# Nanobody mutations against a staphylococcal helix-turn-helix protein

The binder covers a surface of helix, loop and strand on a helix-turn-helix domain-containing protein from Staphylococcus, where charged side chains lie among hydrophobic ones. All structures are modelled, and every statement about binding is a prediction drawn from those models rather than a measurement.

Target sequence: MAEQQSILSEAASIELAKGILKLAEQIAQQKIEQQQRRWLTQTEVRKLYRCTHGDVTEWERLGLTKRKQGRSYYYDRQEVEEFLLSQKQ

Starting nanobody (VHH) sequence: QVQLVESGGGLVQAGGSLRLSCAASGFTVSDRSMGWYRQAPGKQRELVAAIRPSGFLNYADFVEGRFTISRGNAKNTVYLQMNSLSVEDTAVYYCATSEGNVLGSRYLYWGQGTQVTVSS

A model of the two together, with the target as the first chain:
């Protein structure tokens, strides 16, 4: 009786812990994705991808698009990453 | 099969205007990013203008408001209206698209090009 209750309680506790850890991982990943900026200034692009102003100017020449908002230009992070993957060759 | 055919180039005096056309086949122009590039002798090919499926427009800085990219969806055609042309605009102009969301992809498709020559 006590051994079977302990075994079932231990097994249920392990499965609950696994479920909690999986949920925590999903929540953490969602928070990381939500905190990533979609729209980047050139300064943010240079910092994030460790590149120069000249690199970004060359990417624009090749086809990387930018959007003017107010007095600043912004780059779509997803587009920048897709562009860089296409150039990795 | 993707094909792009440019037309409308020619000789024009400085200050003049030209309208380039890019007839596309094998895909719908509103479904992909479309762009115009140019290449002058001895220079690297450079983006002039782009239009995304959403309709967002992007222009190179040197365009300075003189050019306009647009789509004629009924004719499956992309246009480049070029005004206030100068000698520095002399180049072969190419229409381009890619299979990806960005024009700078290695899977970029080009047309044959159309020559634009601006005389002073």
């Amino acid at each position: 009786m006590a051994e079977q209750q302990s075994i079932l309680s231990e097994a249920a506790s392990i499965e609950l812990a696994k479920g909690i850890l999986k949920l925590a991982e999903q929540i953490a990943q969602q928070k990381i994705e939500q905190q990533q900026r979609r729209w980047l200034t050139q300064t943010e692009v240079r910092k994030l991808y460790r590149c120069t102003h000249g690199d970004v100017t060359e990417w624009e020449r090749l086809g990387l698009t930018k959007r003017k908002q107010g007095r600043s230009y912004y780059y779509d992070r997803q587009e920048v990453e897709e562009f860089l993957l296409s150039q990795k060759q | 099969q993707v094909q792009l055919v440019e037309s409308g180039g020619g000789l024009v005096q400085a200050g003049g205007s030209l309208r380039l056309s890019c007839a596309a086949s094998g895909f719908t122009v509103s479904d992909r990013s479309m762009g115009w590039y140019r290449q002058a002798p001895g220079k690297q090919r450079e983006l002039v203008a782009a239009i995304r499926p959403s309709g967002f427009l992007n222009y190179a800085d040197f365009v300075e408001g003189r050019f306009t990219i647009s789509r004629g969806n009924a004719k499956n055609t992309v246009y480049l209206q070029m005004n206030s042309l100068s000698v520095e605009d002399t180049a072969v102009y190419y229409c381009a698209t890619s299979e990806g969301n960005v024009l700078g992809s290695r899977y970029l498709y080009w047309g044959q090009g159309t020559q634009v020559t601006v005389s002073s």

Residues are numbered sequentially along each chain, not by an antibody scheme. At the start, the binder's framework meets target Arg61, Leu62 and Gly63. Its CDR2 loop reaches target Thr65 to Arg67 and Glu79, and its CDR3 loop rests on the target helix bearing Glu79, Glu82 and Phe83. Each step mutates the template, meaning the best design so far, and is compared with it.

## Step 1: Val102 to Leu

Binder Val102, in CDR3, sits against target Glu79, Glu82 and Phe83. The Leu variant is predicted to bind less strongly than the template. It cannot be placed reliably, so its contacts are unknown. Leucine is also hydrophobic but reaches farther, and may not fit against this helix.

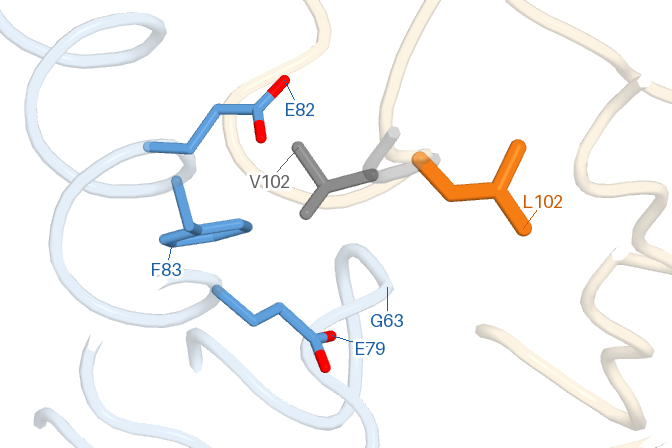
Val102 (gray) to Leu (orange), overlaid on the template's pose, with target Gly63, Glu79, Glu82 and Phe83 in blue. Dashes in these pictures mark polar contacts in a single prediction; the discussion ignores those that don't recur across predictions.

## Step 2: Ser105 to Ala

Ser105, in the binder's CDR3, only grazes target Ser86. Following mutation to Ala, the target is expected to be bound about as well as by the template. Alanine brushes target Gln87 instead, and the hydroxyl appears to matter little. The template keeps Ser105.

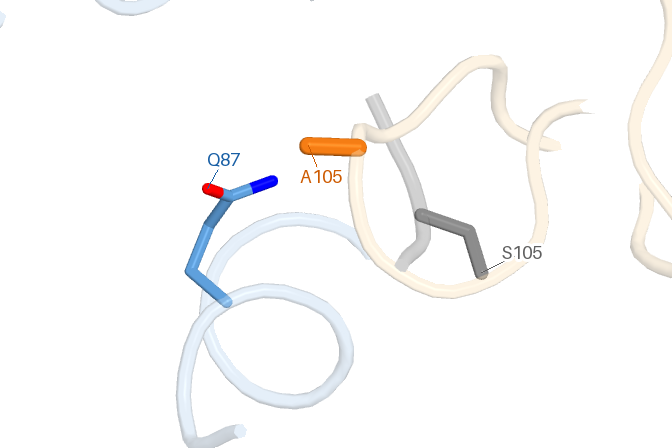
Ser105 to Ala beside target Gln87, with the template overlaid on the new pose.

## Step 3: Gly104 to Tyr

Binder Gly104, also in CDR3, lightly touches target Leu62, Phe83, Ser86 and Gln87. The complex with the Tyr variant is predicted to be less tight than the template's. No dependable pose emerges. There may be too little room for a ring where the loop approaches the target.

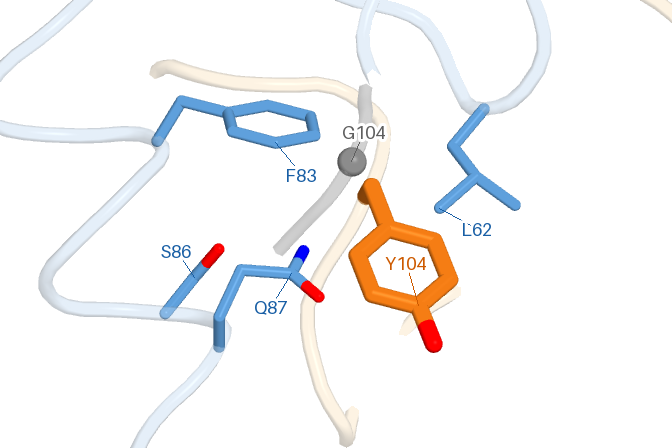
Gly104 to Tyr, with target Leu62, Phe83, Ser86 and Gln87.

## Step 4: Asn58 to Glu

In CDR2, binder Asn58 rests on target Thr65 and hydrogen-bonds to the backbone of target Lys66. With Glu here, computed binding is weaker than the template's, and the binder's position is uncertain. An amide can donate a hydrogen bond to a backbone carbonyl while a carboxylate cannot, which may account for the loss.

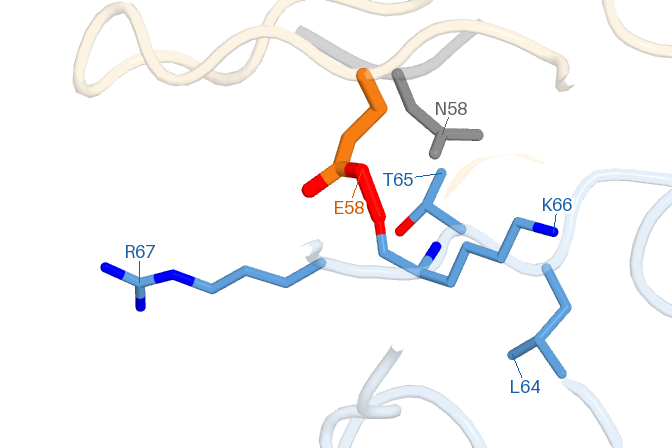
Asn58 to Glu, with target Leu64, Thr65, Lys66 and Arg67.

## Step 5: Leu103 to Met

Binder Leu103, in CDR3, makes glancing contact with target Leu62 and Gly63. After mutation to Met, predicted binding is about as good as the template's. Methionine keeps those contacts and skims target Phe83, while binder Phe56 leaves target Arg67 and binder Asn58 loses its bond to target Lys66. Either hydrophobic side chain seems acceptable at so light a contact, and Leu103 stays.

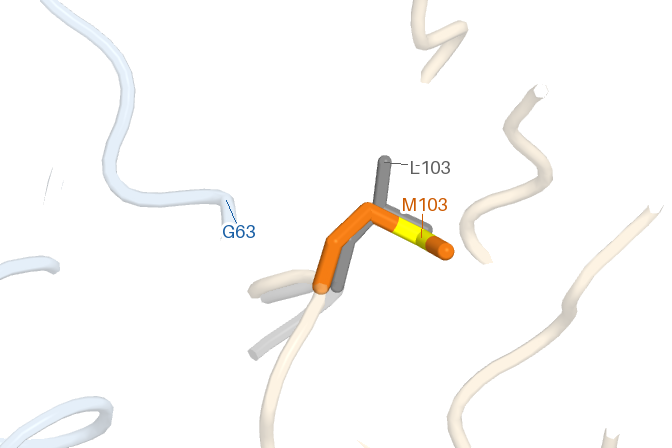
Leu103 to Met, with target Gly63.

## Step 6: Asn101 to Lys

Binder Asn101, in CDR3, just reaches target Glu82. The modelled complex with the Lys variant is about as tight as the template's. The lysine's backbone hydrogen-bonds to Glu82, and binder Phe56 gains contact with target Thr65, but binder Asn58 loses its bond to target Lys66. No salt bridge appears, which may be why the added charge brings no gain. The mutation is not kept.

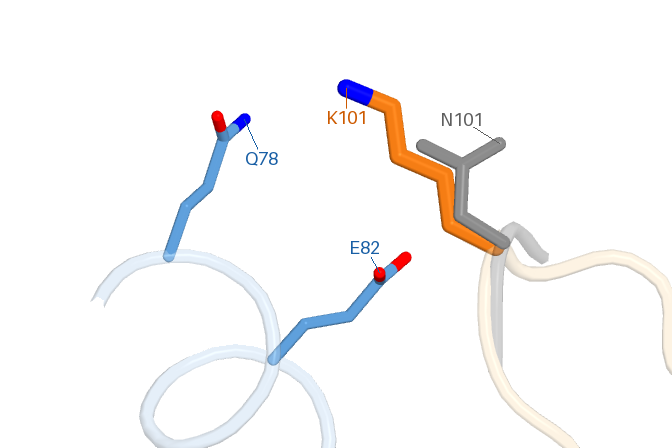
Asn101 to Lys, with target Gln78 and Glu82.

## Step 7: Gly104 to Asn

Binder Gly104, in light contact with target Leu62, Phe83, Ser86 and Gln87, now becomes Asn. This variant is predicted to bind less strongly than the template and has no reliable pose. Since both a large ring and a modest amide are unfavorable, the loop probably needs glycine's small size or backbone freedom.

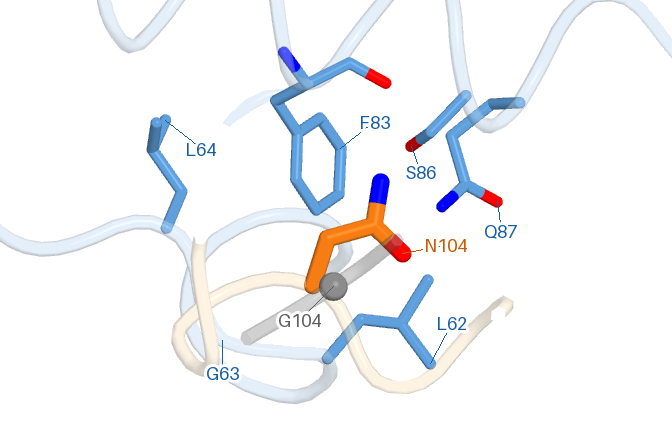
Gly104 to Asn, overlaid on the template's pose, with target Leu62, Phe83, Ser86 and Gln87 among the residues drawn.

## Step 8: Arg52 to Asn

Binder Arg52, in CDR2, hydrogen-bonds to target Thr65 and forms a salt bridge with target Glu79. Following mutation to Asn, the target is predicted to be bound far better, and this variant becomes the template.

Asn52 lies against Thr65 and hydrogen-bonds to target Thr65, Asp76 and Glu79. The pose shifts, bringing binder Phe56 onto target Thr65, Lys66 and Tyr75. In the framework, Tyr37 loses its packing against target Leu62, and Gln44 and Arg45 give up contacts with target Arg61. The shorter side chain plausibly lets CDR2 settle closer, and the resulting fit seems to outweigh the lost salt bridge.

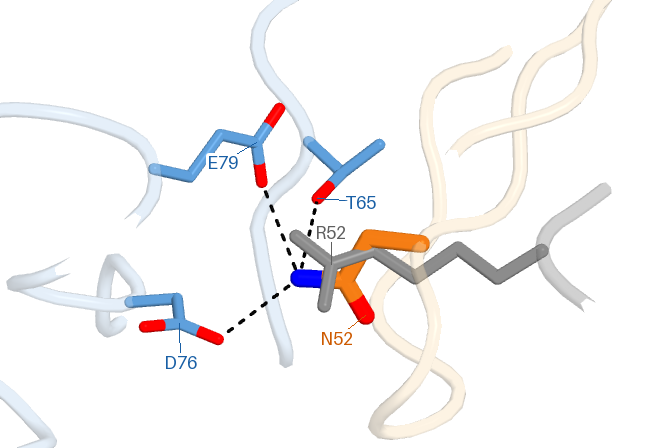
Arg52 to Asn, with target Thr65, Asp76 and Glu79.

## Step 9: Leu57 to Gly

Binder Leu57, in CDR2, shares a backbone-to-backbone hydrogen bond with Lys66 on a target strand. The complex with the Gly variant is predicted to be far less tight than the template's. The bond survives, so the contacts do not explain the drop. Glycine's flexibility may make this segment costlier to hold in place.

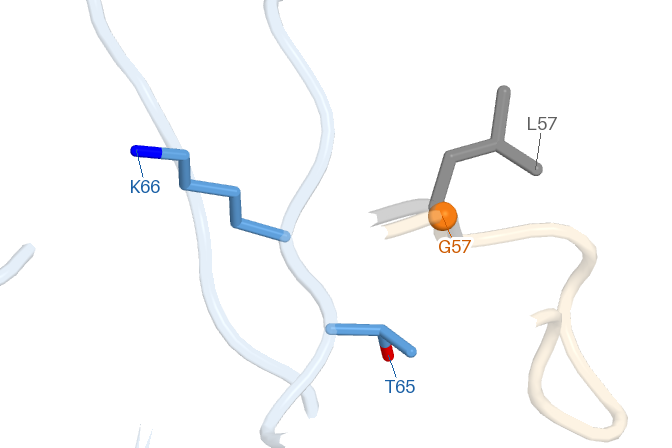
Leu57 to Gly, with target Thr65 and Lys66.

## Step 10: Asn101 to Ser

In the current template, binder Asn101 lies against target Glu79 and Glu82, and its backbone hydrogen-bonds to the latter. The Ser variant is computed to bind about as strongly as the template. Serine loses the packing but hydrogen-bonds to Glu82 through its side chain, perhaps an even trade. Asn101 is retained.

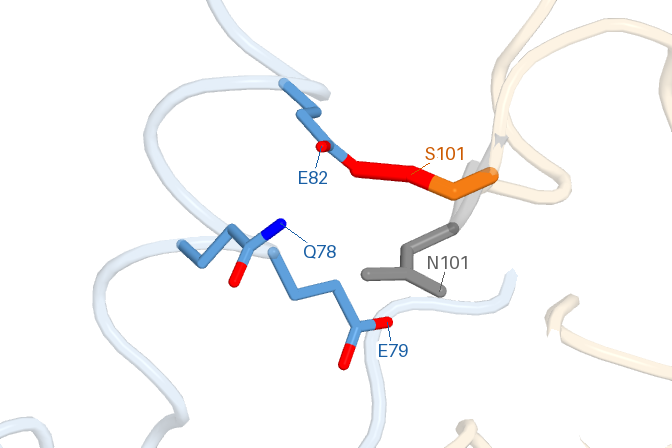
Asn101 to Ser, with target Gln78, Glu79 and Glu82.

## Step 11: Phe56 to Tyr

Binder Phe56, in CDR2, nestles among target Trp39, Thr65, Lys66, Arg67, Tyr75 and Asp76. After mutation to Tyr, the target is expected to be bound far worse than by the template. Tyrosine hydrogen-bonds to Trp39 and keeps the other packing. Binder Leu47 gains contact with target Gly63, while binder Asn101 loses packing against target Glu82. These changes hardly explain so large a loss, although the hydroxyl may crowd the site or be costly to remove from water.

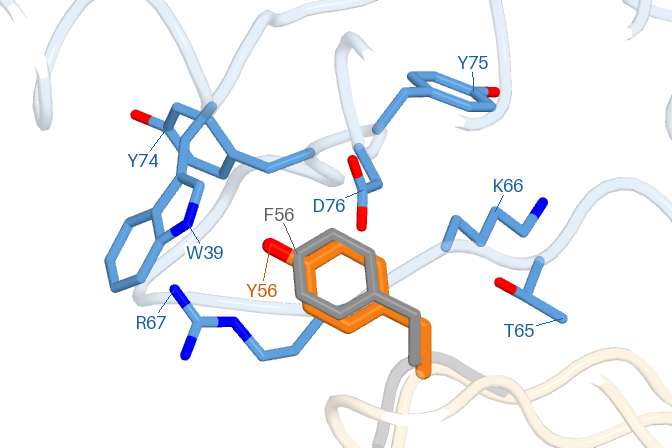
Phe56 to Tyr, with target Trp39, Thr65 to Arg67 and Tyr74 to Asp76.

## Step 12: Leu57 to Tyr

Binder Leu57, paired through its backbone with target Lys66, becomes Tyr. The resulting complex is predicted to be less tight than the template's. The pairing holds, but binder Asn101 no longer rests on target Glu79. The ring adds no contact and may support the shape of CDR2 less well than leucine.

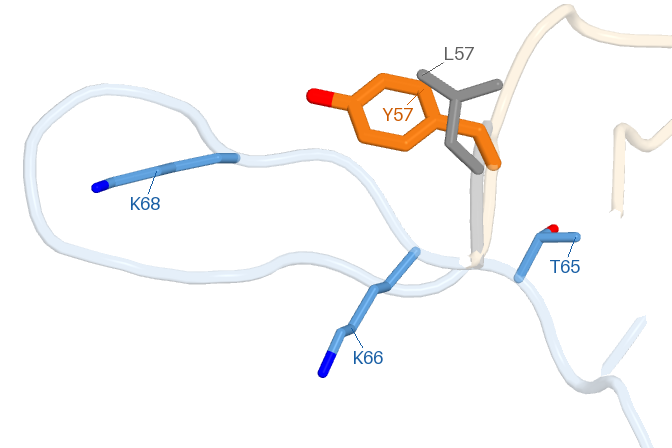
Leu57 to Tyr, with target Thr65, Lys66 and Lys68.

## Step 13: Phe56 to Ala

Ala replaces binder Phe56, whose ring touches target Trp39, Thr65 to Arg67, Tyr75 and Asp76. The variant is predicted to bind far less strongly than the template. Alanine reaches only Trp39, Thr65 and Lys66. Binder Ser54 gains contact with Trp39, and binder Val102 takes over from Asn101 against target Glu79. These adjustments apparently cannot replace the ring's broad packing.

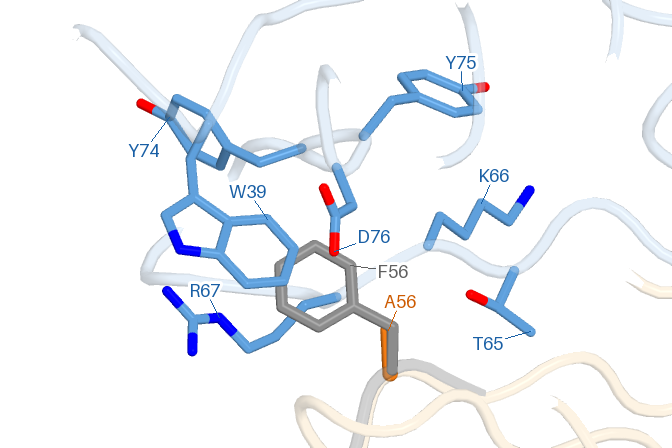
Phe56 to Ala, with target Trp39, Thr65 to Arg67 and Tyr74 to Asp76.

## Step 14: Leu57 to Ser

Binder Leu57 meets target Lys66 through the main chain. Following mutation to Ser, computed binding is worse than the template's. That hydrogen bond again persists, and binder Asn101 loses its packing against target Glu79. Leucine's advantage therefore looks indirect, possibly through steadying the loop.

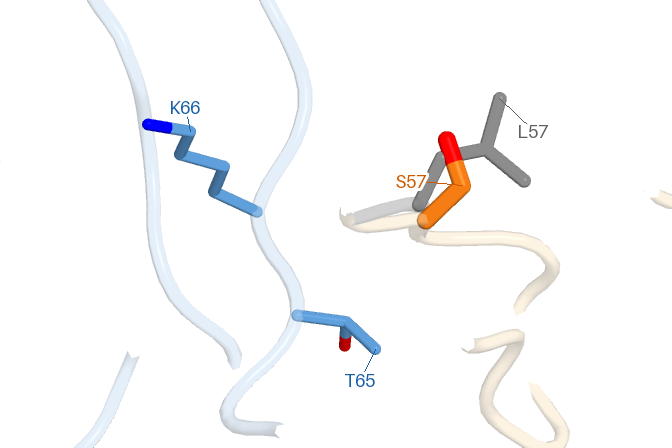
Leu57 to Ser, with target Thr65 and Lys66.

## Step 15: Ala50 to Asn

Binder Ala50, in CDR2, scarcely reaches target Gly63 and Thr65. The complex with the Asn variant is predicted to be tighter, so the template now carries Asn50 as well as Asn52.

The new amide hydrogen-bonds to the backbone of Gly63. Binder Phe56 adds contact with target Tyr74, and binder Asn101 gains a hydrogen bond to target Glu82. Binder Asn58 settles against Gly63 while losing a bond to the backbone of target Leu64. Asparagine probably spans a gap to the target loop that alanine leaves open, though the surrounding changes may also contribute.

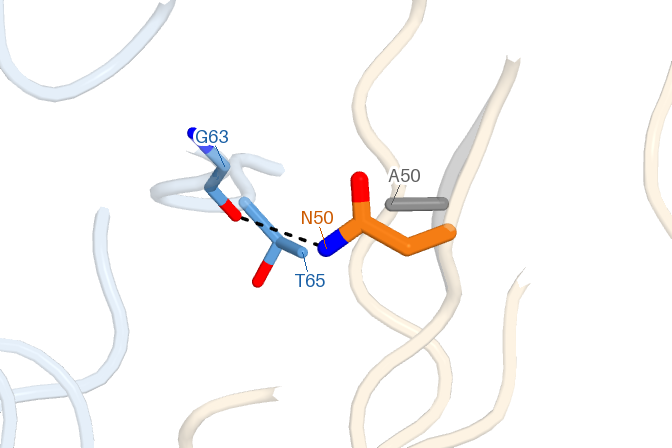
Ala50 to Asn, with target Gly63 and Thr65.

## Step 16: Phe56 to Gly

Binder Phe56 now contacts target Trp39, Thr65 to Arg67 and Tyr74 to Asp76. The Gly variant is predicted to bind less strongly than the template. Glycine merely grazes Thr65 and Lys66. Binder Asn52 loses its hydrogen bonds to Thr65 and Asp76, and binder Ser54 its bond to Asp76. Binder Asn50 and Asn52 find new contacts with target Gly63, and Asn52 leans on target Glu79. The ring thus seems both to pack and to keep its polar neighbors aligned.

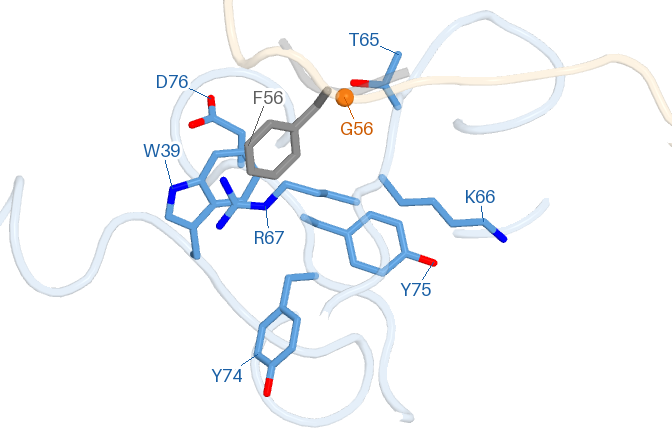
Phe56 to Gly, with target Trp39, Thr65 to Arg67 and Tyr74 to Asp76.

## Step 17: Leu57 to Tyr, with Asn50 present

Binder Leu57 still bonds to the backbone of target Lys66. After mutation to Tyr, the target is expected to be bound worse than by the template. The contacts are unchanged and offer no explanation, but the preference for leucine holds with or without Asn50.

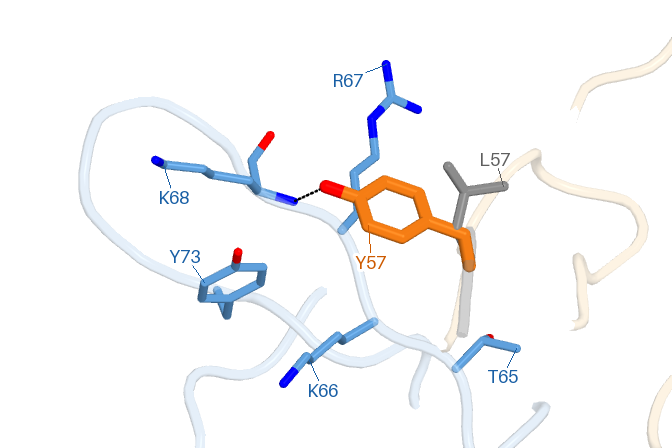
Leu57 to Tyr, with target Thr65 to Lys68 and Tyr73.

## Step 18: Phe56 to Arg

Arg replaces binder Phe56 amid target Trp39, Thr65 to Arg67 and Tyr74 to Asp76. The complex is predicted to be far less tight than the template's, and no trustworthy pose is found. A flexible, charged chain probably cannot reproduce the phenyl ring's fit, and target Lys66 and Arg67 may repel it.

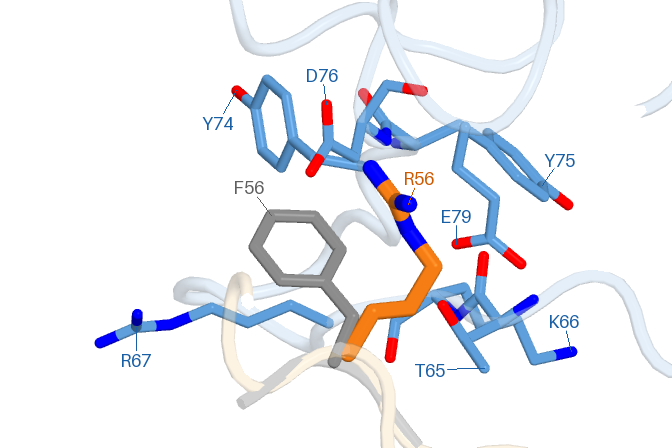
Phe56 to Arg, overlaid on the template's pose, with target Thr65 to Arg67, Tyr74 to Asp76 and Glu79.

## The resulting design

The best design overall carries Arg52 to Asn and Ala50 to Asn. It is predicted to bind far better than the starting nanobody, with moderate confidence in the modelled interface.

Final sequence: QVQLVESGGGLVQAGGSLRLSCAASGFTVSDRSMGWYRQAPGKQRELVANINPSGFLNYADFVEGRFTISRGNAKNTVYLQMNSLSVEDTAVYYCATSEGNVLGSRYLYWGQGTQVTVSS

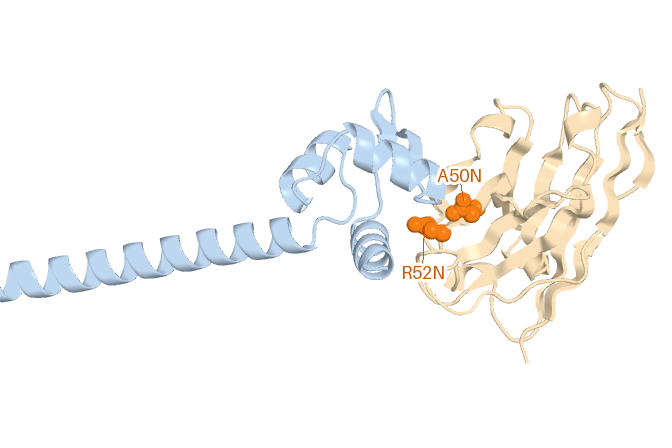
The whole final complex, with the target pale blue, the binder pale orange and the side chains of binder Asn50 and Asn52 as orange spheres.

## What this target wants from a binder

The predictions favor an interface centered on CDR2, with short polar side chains around a nonpolar ring. Binder Asn50 bonds to the backbone of target Gly63, and binder Asn52 to target Thr65, Asp76 and Glu79. Binder Ser54, which is not varied, also bonds to Asp76. Binder Asn58 lies along target Gly63 to Thr65 and bonds to the backbone of target Glu60. Binder Phe56 covers target Trp39, Thr65 to Arg67 and Tyr74 to Asp76, and is preferred to every replacement tried. Leucine is favored at binder position 57, even though its bond to target Lys66 uses only backbone atoms.

In CDR3, the predictions favor compact Val102 against the target helix at Glu79, Glu82 and Phe83, and glycine at position 104. Binder positions 101, 103 and 105 tolerate the mutations tried, without gain.

The models argue against Leu at binder position 102, Tyr or Asn at 104, Glu at 58, and Gly, Ser or Tyr at 57. At 52, they prefer a short amide to a long arginine despite the acidic residues nearby. At 56, they disfavor removing the ring, replacing it with arginine or even adding a hydroxyl.